Reshaping an antibody interface on a bacterial cupin domain

The surface covered by this antibody Fv has two main parts: a proline-rich loop with the strand leading into it, and a C-terminal tail that includes a short helix. The target is a cupin type-2 domain-containing protein from Bacillota, and the sequence may represent just one domain. All structures here are predicted, and every verdict on binding is computed from them rather than measured.

Target sequence: METFQLADKMVFSDKSLTKKIIYSDNSILVFVLNFKPGQVLPPHTHPGMVTIVQILQGTAIFTVDGKDTQLTSGQGLICQEKEMLSLQNSGDEDLSLYVTLSPGPENKIFAEEI

Starting design: VH: QVQLVQSGAEVKKPGASVKVSCKASGYNFTRSLIHWVRQAPGQGLEWIGKIDNKNDETHFNQKFEDRATLTVDRSTSTVYMELSSLRSEDTAVYYCAKVGLFGLAYWGQGTTVTVSS VL: DIQMTQSPSSLSASVGDRVTITCRTSGNIYIDLAWYQQKPGKAPKLLIYNAAYLQDAVPSRFSGSGSGTDYTLTISSLQPEDFATYYCQHYLELPFTFGGGTKVEIK

Numbering runs sequentially along each chain and follows no antibody scheme. Binder residues are marked VH or VL, and unmarked residues belong to the target. Each variant is built on the running best, initially the starting design, and compared with it.

VH K98R + VH F102I + VL Y53R ranks far worse. In the starting design, VH Lys98 forms a salt bridge with target Glu112, VH Phe102 rests against Leu41, Pro42, His44 and Phe110, and VL Tyr53 lies on Pro42 and Pro43. Arginine keeps the charge at VH 98, but both aromatic rings go. Their loss may matter, although the variant cannot be placed reliably enough to show new contacts.

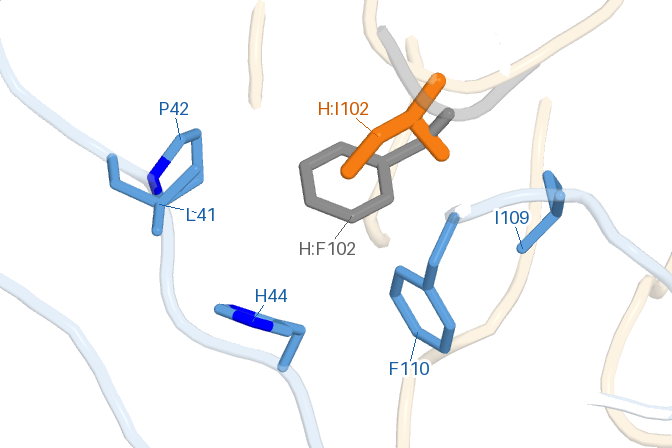
VH F102I is laid onto the earlier pose near Leu41, Pro42, His44 and Phe110, with the old side chain gray, the new one orange and target residues blue. These views use one predicted model apiece and draw its polar contacts as dashes; the text follows the consensus of the predictions, so the two can differ.

VH E57L + VL Y53V + VL L94S is predicted to bind much more weakly. Leucine cannot keep the salt bridge from VH Glu57 to target Lys108, valine offers the prolines no ring, and serine is much smaller than VL Leu94, which touches Glu106 and Asn107. The model finds no dependable pose, and the three effects cannot be separated.

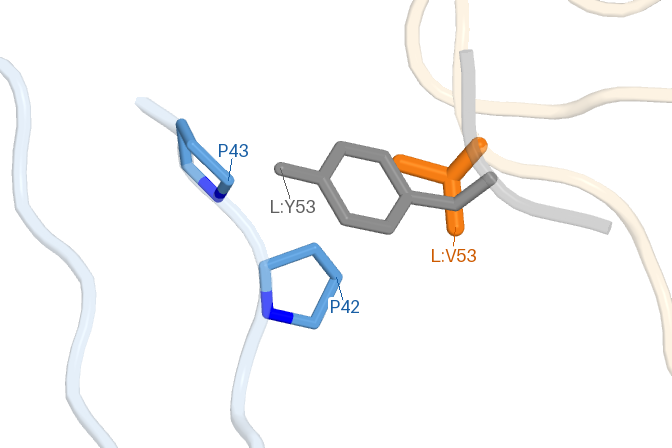
VL Y53V is shown beside target Pro42 and Pro43.

VL Y53R + VL Y91F is computed to be highly unfavorable, again with an uncertain pose. VL Tyr91 in CDR-L3 packs against target Ile109 and makes a backbone hydrogen bond to Asn107, both of which phenylalanine could in principle retain. Replacing the ring over the prolines with a flexible cation is the more drastic change, but the lost hydroxyl at VL 91 could also contribute.

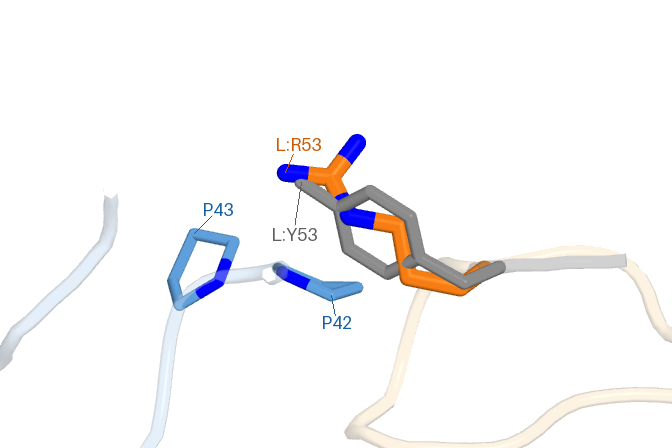
VL Y53R is shown with target Pro42 and Pro43.

VH R31S + VH F102A + VL F96Y is predicted to be very damaging. Serine removes the charge of VH Arg31 near target Lys9, but also most of the side chain that touches Ile21 and Glu113. Alanine strips the ring from VH 102, while VL Phe96, against Asn107, gains a hydroxyl. Lost packing is a plausible cause, with no trustworthy structure to confirm it.

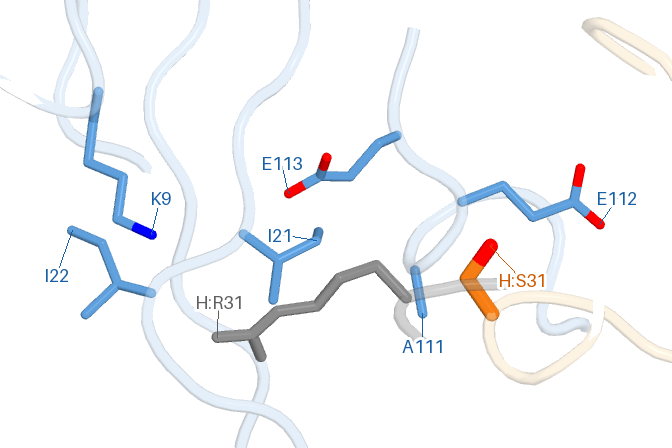
VH R31S appears with target Lys9, Ile21 and Glu113.

With VH S32V + VH K98E, the design ranks far below the running best. Both original side chains engage target Glu112, VH Ser32 through a hydrogen bond and VH Lys98 through its salt bridge. Valine has no hydroxyl, and glutamate sets one negative charge against another. The complex is no longer predicted with confidence, which suggests that Glu112 needs complementary partners.

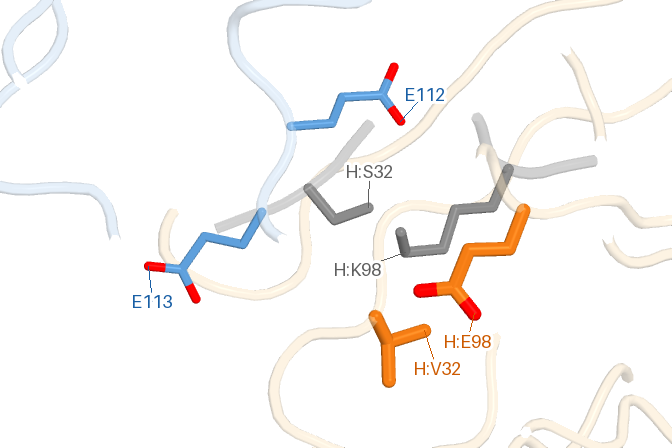
VH S32V + VH K98E is shown near target Glu112 and Glu113.

VH L33F + VL L94Y is predicted to bind more weakly. VH Phe33 still touches target Lys108 and Glu112, but the backbone hydrogen bond that VH Leu33 made to Glu112 disappears, as does the bond from VH Ser32. VL Tyr94 only grazes Glu106, Asn107 and Lys108, whereas leucine packed against the first two. The added bulk may disturb the fit along the tail.

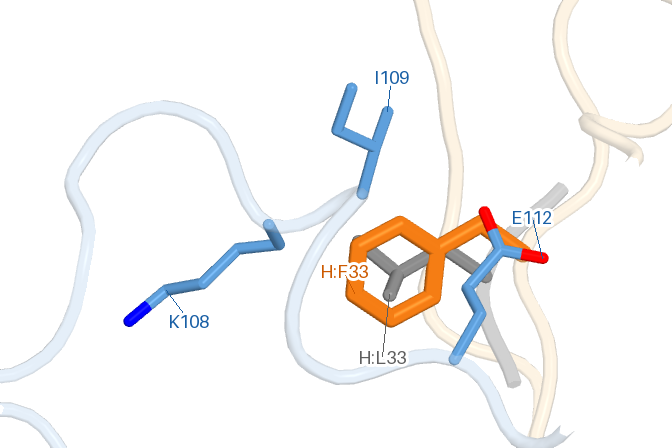
VH L33F is shown with target Lys108, Ile109 and Glu112.

VH V99R is predicted to be very harmful. VH Val99 in CDR-H3 sits against target Ile109 and Glu112. An arginine might seem a good partner for the glutamate, yet the variant has no reliable pose. The long, charged side chain probably cannot fit where the compact valine packs.

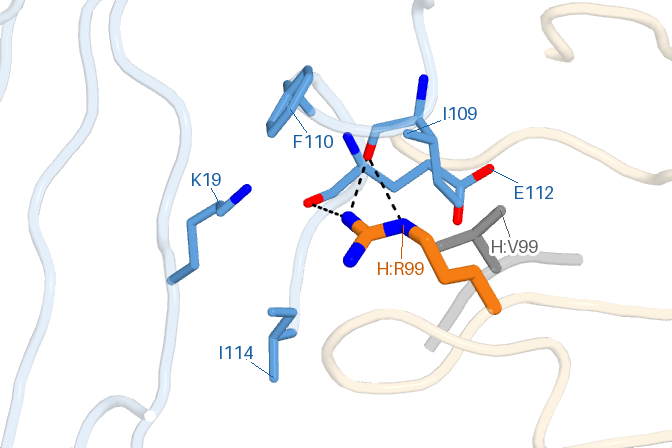
VH V99R appears among target Lys19, Ile109, Phe110, Glu112 and Ile114.

VH R31F is predicted to bind more tightly and becomes the running best. Phenylalanine keeps the arginine's packing on target Ile21 and Glu113 and its backbone-to-backbone hydrogen bond with Glu113, without holding a positive charge near Lys9. VH Asn28 also gains a hydrogen bond to Glu113. The likely benefit is relief of repulsion with packing preserved, a combination serine is too small to offer.

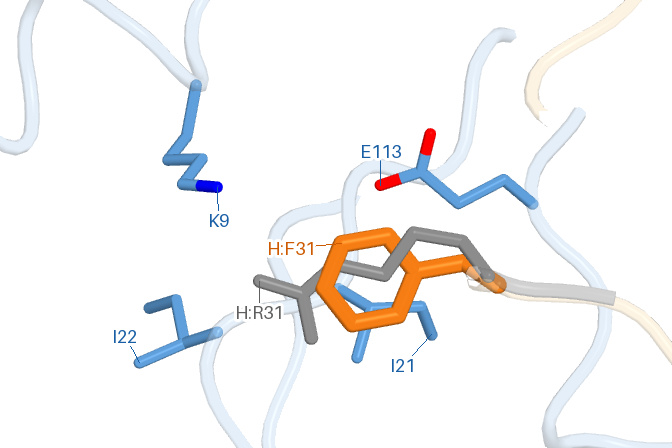
VH R31F is shown beside target Lys9, Ile21 and Glu113.

VH N28Y + VH L101Y + VL Y53V ranks much worse. It replaces the asparagine that has just bonded to target Glu113, along with VH Leu101 and VL Tyr53, which both touch Pro42. One neighbor of that proline grows while the other shrinks. The resulting pose is too doubtful to show which change matters.

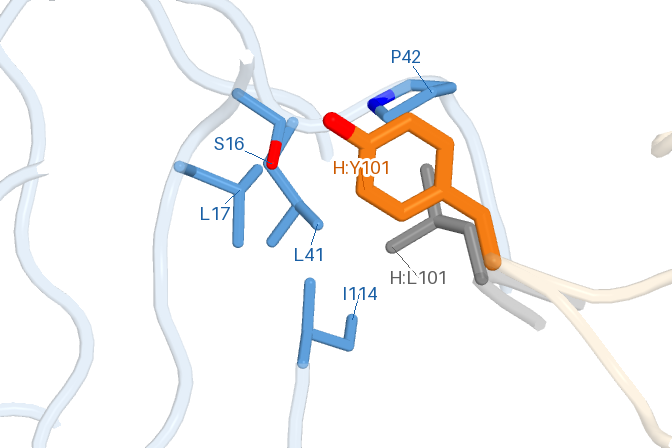
VH L101Y is shown near target Leu17, Leu41, Pro42 and Ile114.

VH F102I + VL Y30L + VL Y53H is predicted to be strongly damaging and yields no convincing complex. VL Tyr30 only brushes target Thr45 and Lys82, so it has little direct contact to lose. The likelier causes lie at the proline loop, where VH 102 loses its ring and VL 53 takes a smaller, more polar one.

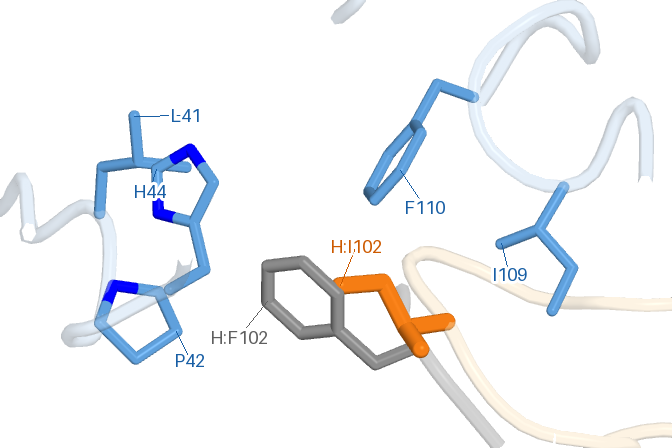
VH F102I is shown with target Leu41, Pro42, His44 and Phe110.

VH L101D + VH F102Y + VL Y53F is computed to be very unfavorable. The two aromatic changes merely add or remove a hydroxyl, whereas aspartate puts a charge where VH Leu101 meets target Pro42. Shielding that charge from water would be costly, although without a settled pose or separate tests the aromatic changes cannot be cleared.

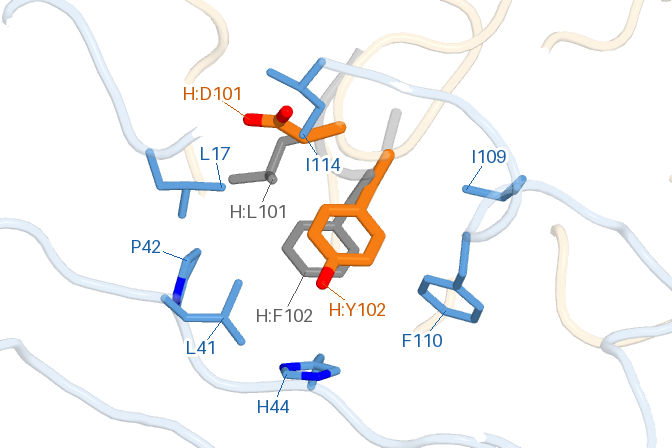
VH L101D + VH F102Y appears near target Leu17, Leu41, Pro42, His44 and Ile114.

VH L33N + VL L94Y ranks better and is carried forward. VH Asn33 retains the leucine's contact with target Lys108 and its backbone hydrogen bond to Glu112, and adds a side-chain bond to that glutamate. VL Tyr94 keeps contact with Asn107, gives up Glu106 and bonds to the backbone of Lys108. Elsewhere, VH Lys50 leaves Asn107 and VH Phe102 leaves Phe110. The same tyrosine fared worse alongside VH Phe33, which suggests that a small polar residue suits VH 33, though neither change is tested alone.

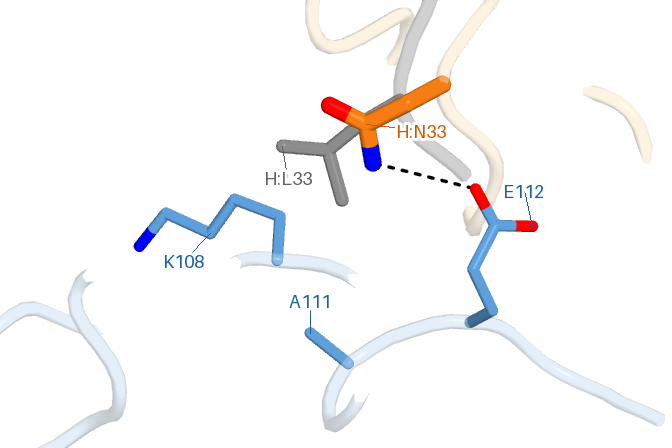
VH L33N is shown with target Lys108, Ala111 and Glu112.

VH F102W is predicted to be tolerated, ranking about level with the running best, and is not kept. The phenylalanine by now packs only against target His44, while the larger indole also reaches Leu41, Pro42 and Ile109. VH Leu101 trades Pro42 for Ile114. There is evidently room for tryptophan, but broader contact alone brings no predicted gain.

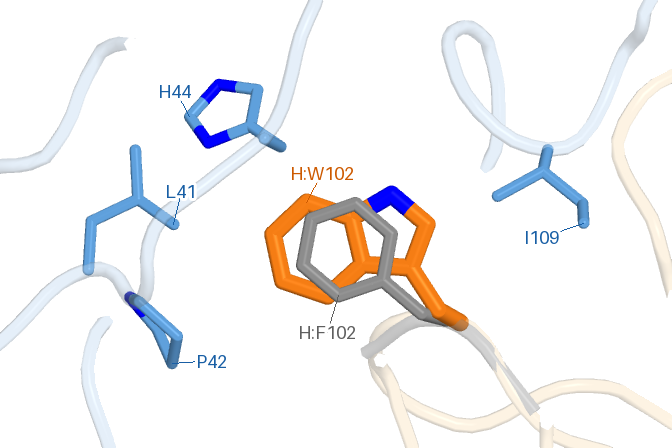
VH F102W appears among target Leu41, Pro42, His44 and Ile109.

VL F96N is predicted to bind more weakly. VL Phe96 in CDR-L3 covers target Asn107 and Ile109, whereas asparagine makes no lasting contact with the target. VH Phe102 picks up Ile109, apparently without making up the loss. This position seems to need the reach and nonpolar surface of a larger side chain.

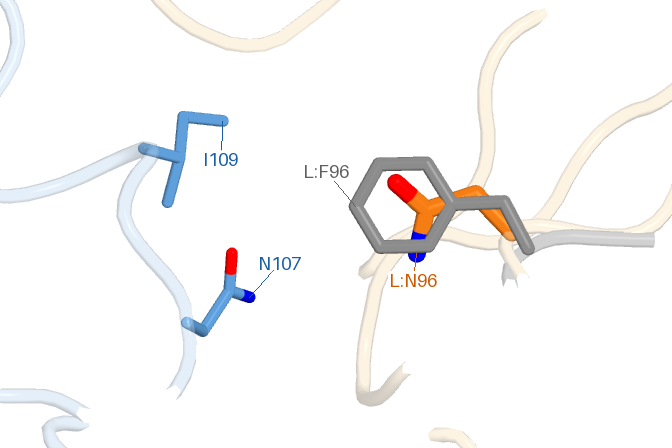
VL F96N is shown beside target Asn107 and Ile109.

For VH L101K, the predicted effect is severely harmful, and the pose becomes unreliable. VH Leu101 lies against target Leu17 and Pro42, nonpolar residues that offer lysine no countercharge. Together with the aspartate and tyrosine variants, this suggests a preference for a medium-sized hydrophobic residue.

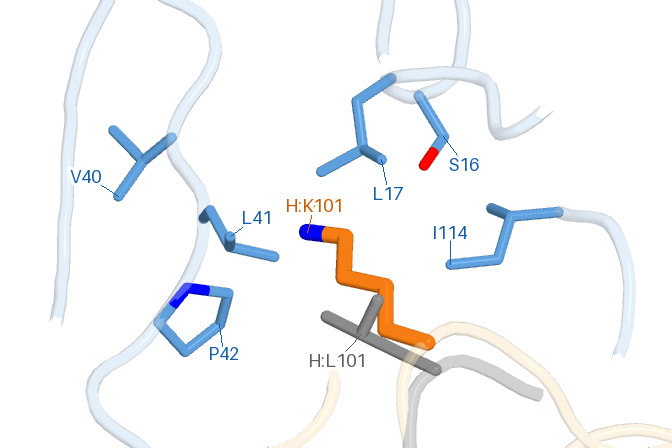
VH L101K is shown near target Leu17, Val40, Leu41, Pro42 and Ile114.

VH I34M + VH F102W + VL Y49F is predicted to be advantageous and becomes the running best. VH Trp102 again extends contact from target His44 to Leu41, Pro42 and Ile109. The framework residue VL 49 stays on Pro42 without its hydroxyl, and VH 34 has no steady contact before or after. VH Leu101 exchanges Leu17 for Ile114, and VL Tyr30 settles against Pro47. Since tryptophan alone was neutral, the gain appears to need one or both accompanying changes, for reasons the contacts leave unclear.

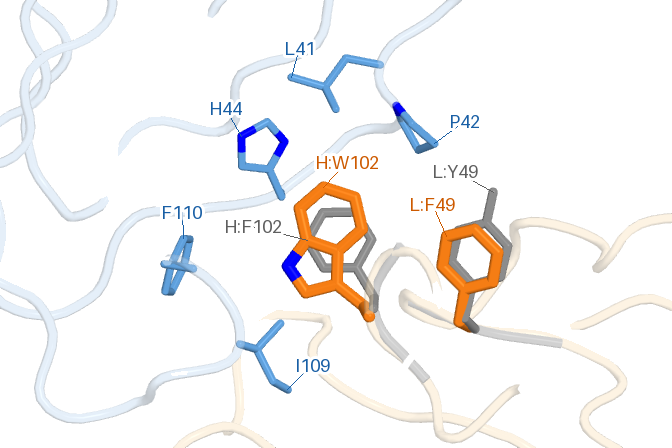
VH F102W + VL Y49F is shown with target Leu41, Pro42, His44 and Ile109.

VL Y30S is predicted to be harmless but no improvement, so the tyrosine stays. Serine gives up target Pro47 and merely skims Thr45 and Met84. VL Leu92 also loses Pro47, and VH Leu101 loses Pro42. The similar ranking suggests that this edge of the interface contributes little.

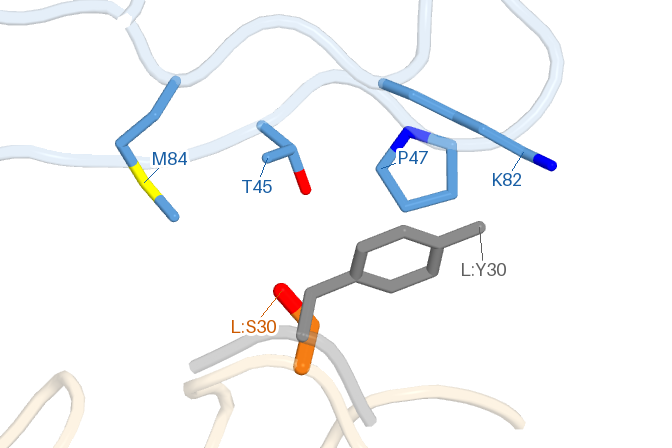
VL Y30S appears near target Thr45, Pro47, Lys82 and Met84.

VH G100E ranks far worse. Glutamate, like the glycine before it, has only a glancing contact with target Ile114. Its neighbors suffer, however: VH Val99 loses Glu112 and VH Leu101 loses Pro42. Glycine may permit a CDR-H3 shape that a larger, charged residue disrupts.

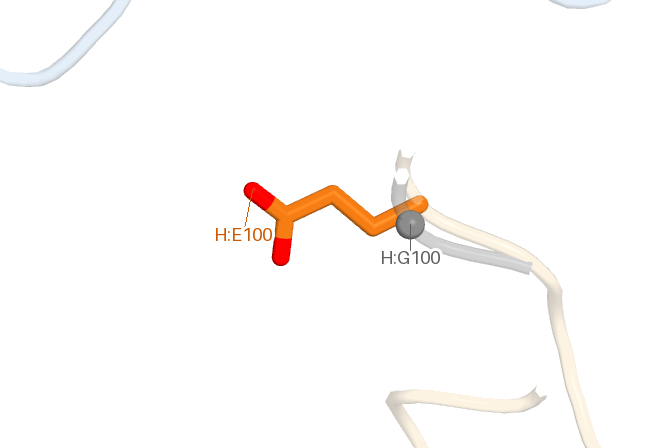
VH G100E is shown with no target residue close enough to be drawn.

The best design overall carries VH R31F + VH L33N + VH I34M + VH F102W + VL Y49F + VL L94Y. It ranks far better than the start, and its interface is predicted with confidence.

Final design: VH: QVQLVQSGAEVKKPGASVKVSCKASGYNFTFSNMHWVRQAPGQGLEWIGKIDNKNDETHFNQKFEDRATLTVDRSTSTVYMELSSLRSEDTAVYYCAKVGLWGLAYWGQGTTVTVSS VL: DIQMTQSPSSLSASVGDRVTITCRTSGNIYIDLAWYQQKPGKAPKLLIFNAAYLQDAVPSRFSGSGSGTDYTLTISSLQPEDFATYYCQHYLEYPFTFGGGTKVEIK

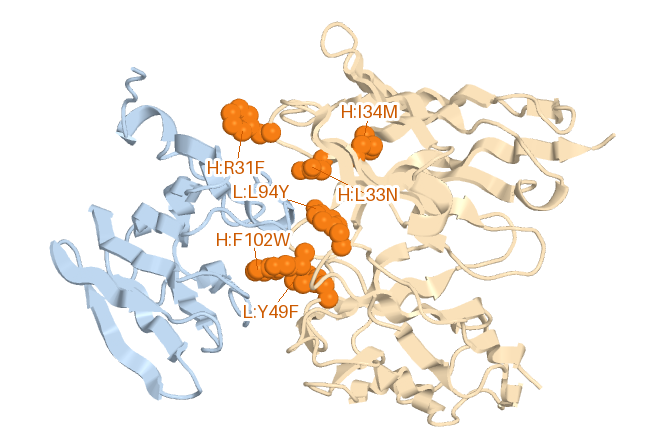
The whole final complex is shown with the target pale blue, the binder pale orange and the side chains that differ from the start as orange spheres.

On the target's acidic tail, the predictions favor polar partners for Glu112: VH Ser32, VH Asn33 and the positive VH Lys98. Beside them, VH Asn28 bonds to Glu113, and a large uncharged residue at VH 31 packs on Ile21 without repelling Lys9.

Around target Pro42 and Ile109, they favor nonpolar surface: compact valine at VH 99, leucine at VH 101, phenylalanine or tryptophan at VH 102, and rings at VL 49 and VL 96. VL Tyr91 and VL Tyr94 add hydrogen bonds at Asn107 and Lys108. VL Tyr53 is worth keeping, since every variant replacing it ranks far worse, though always with other changes present. VL 30 is more forgiving. The predictions argue against charged residues at VH 99 to 101, a small polar residue at VL 96, and stripping Glu112 of its partners.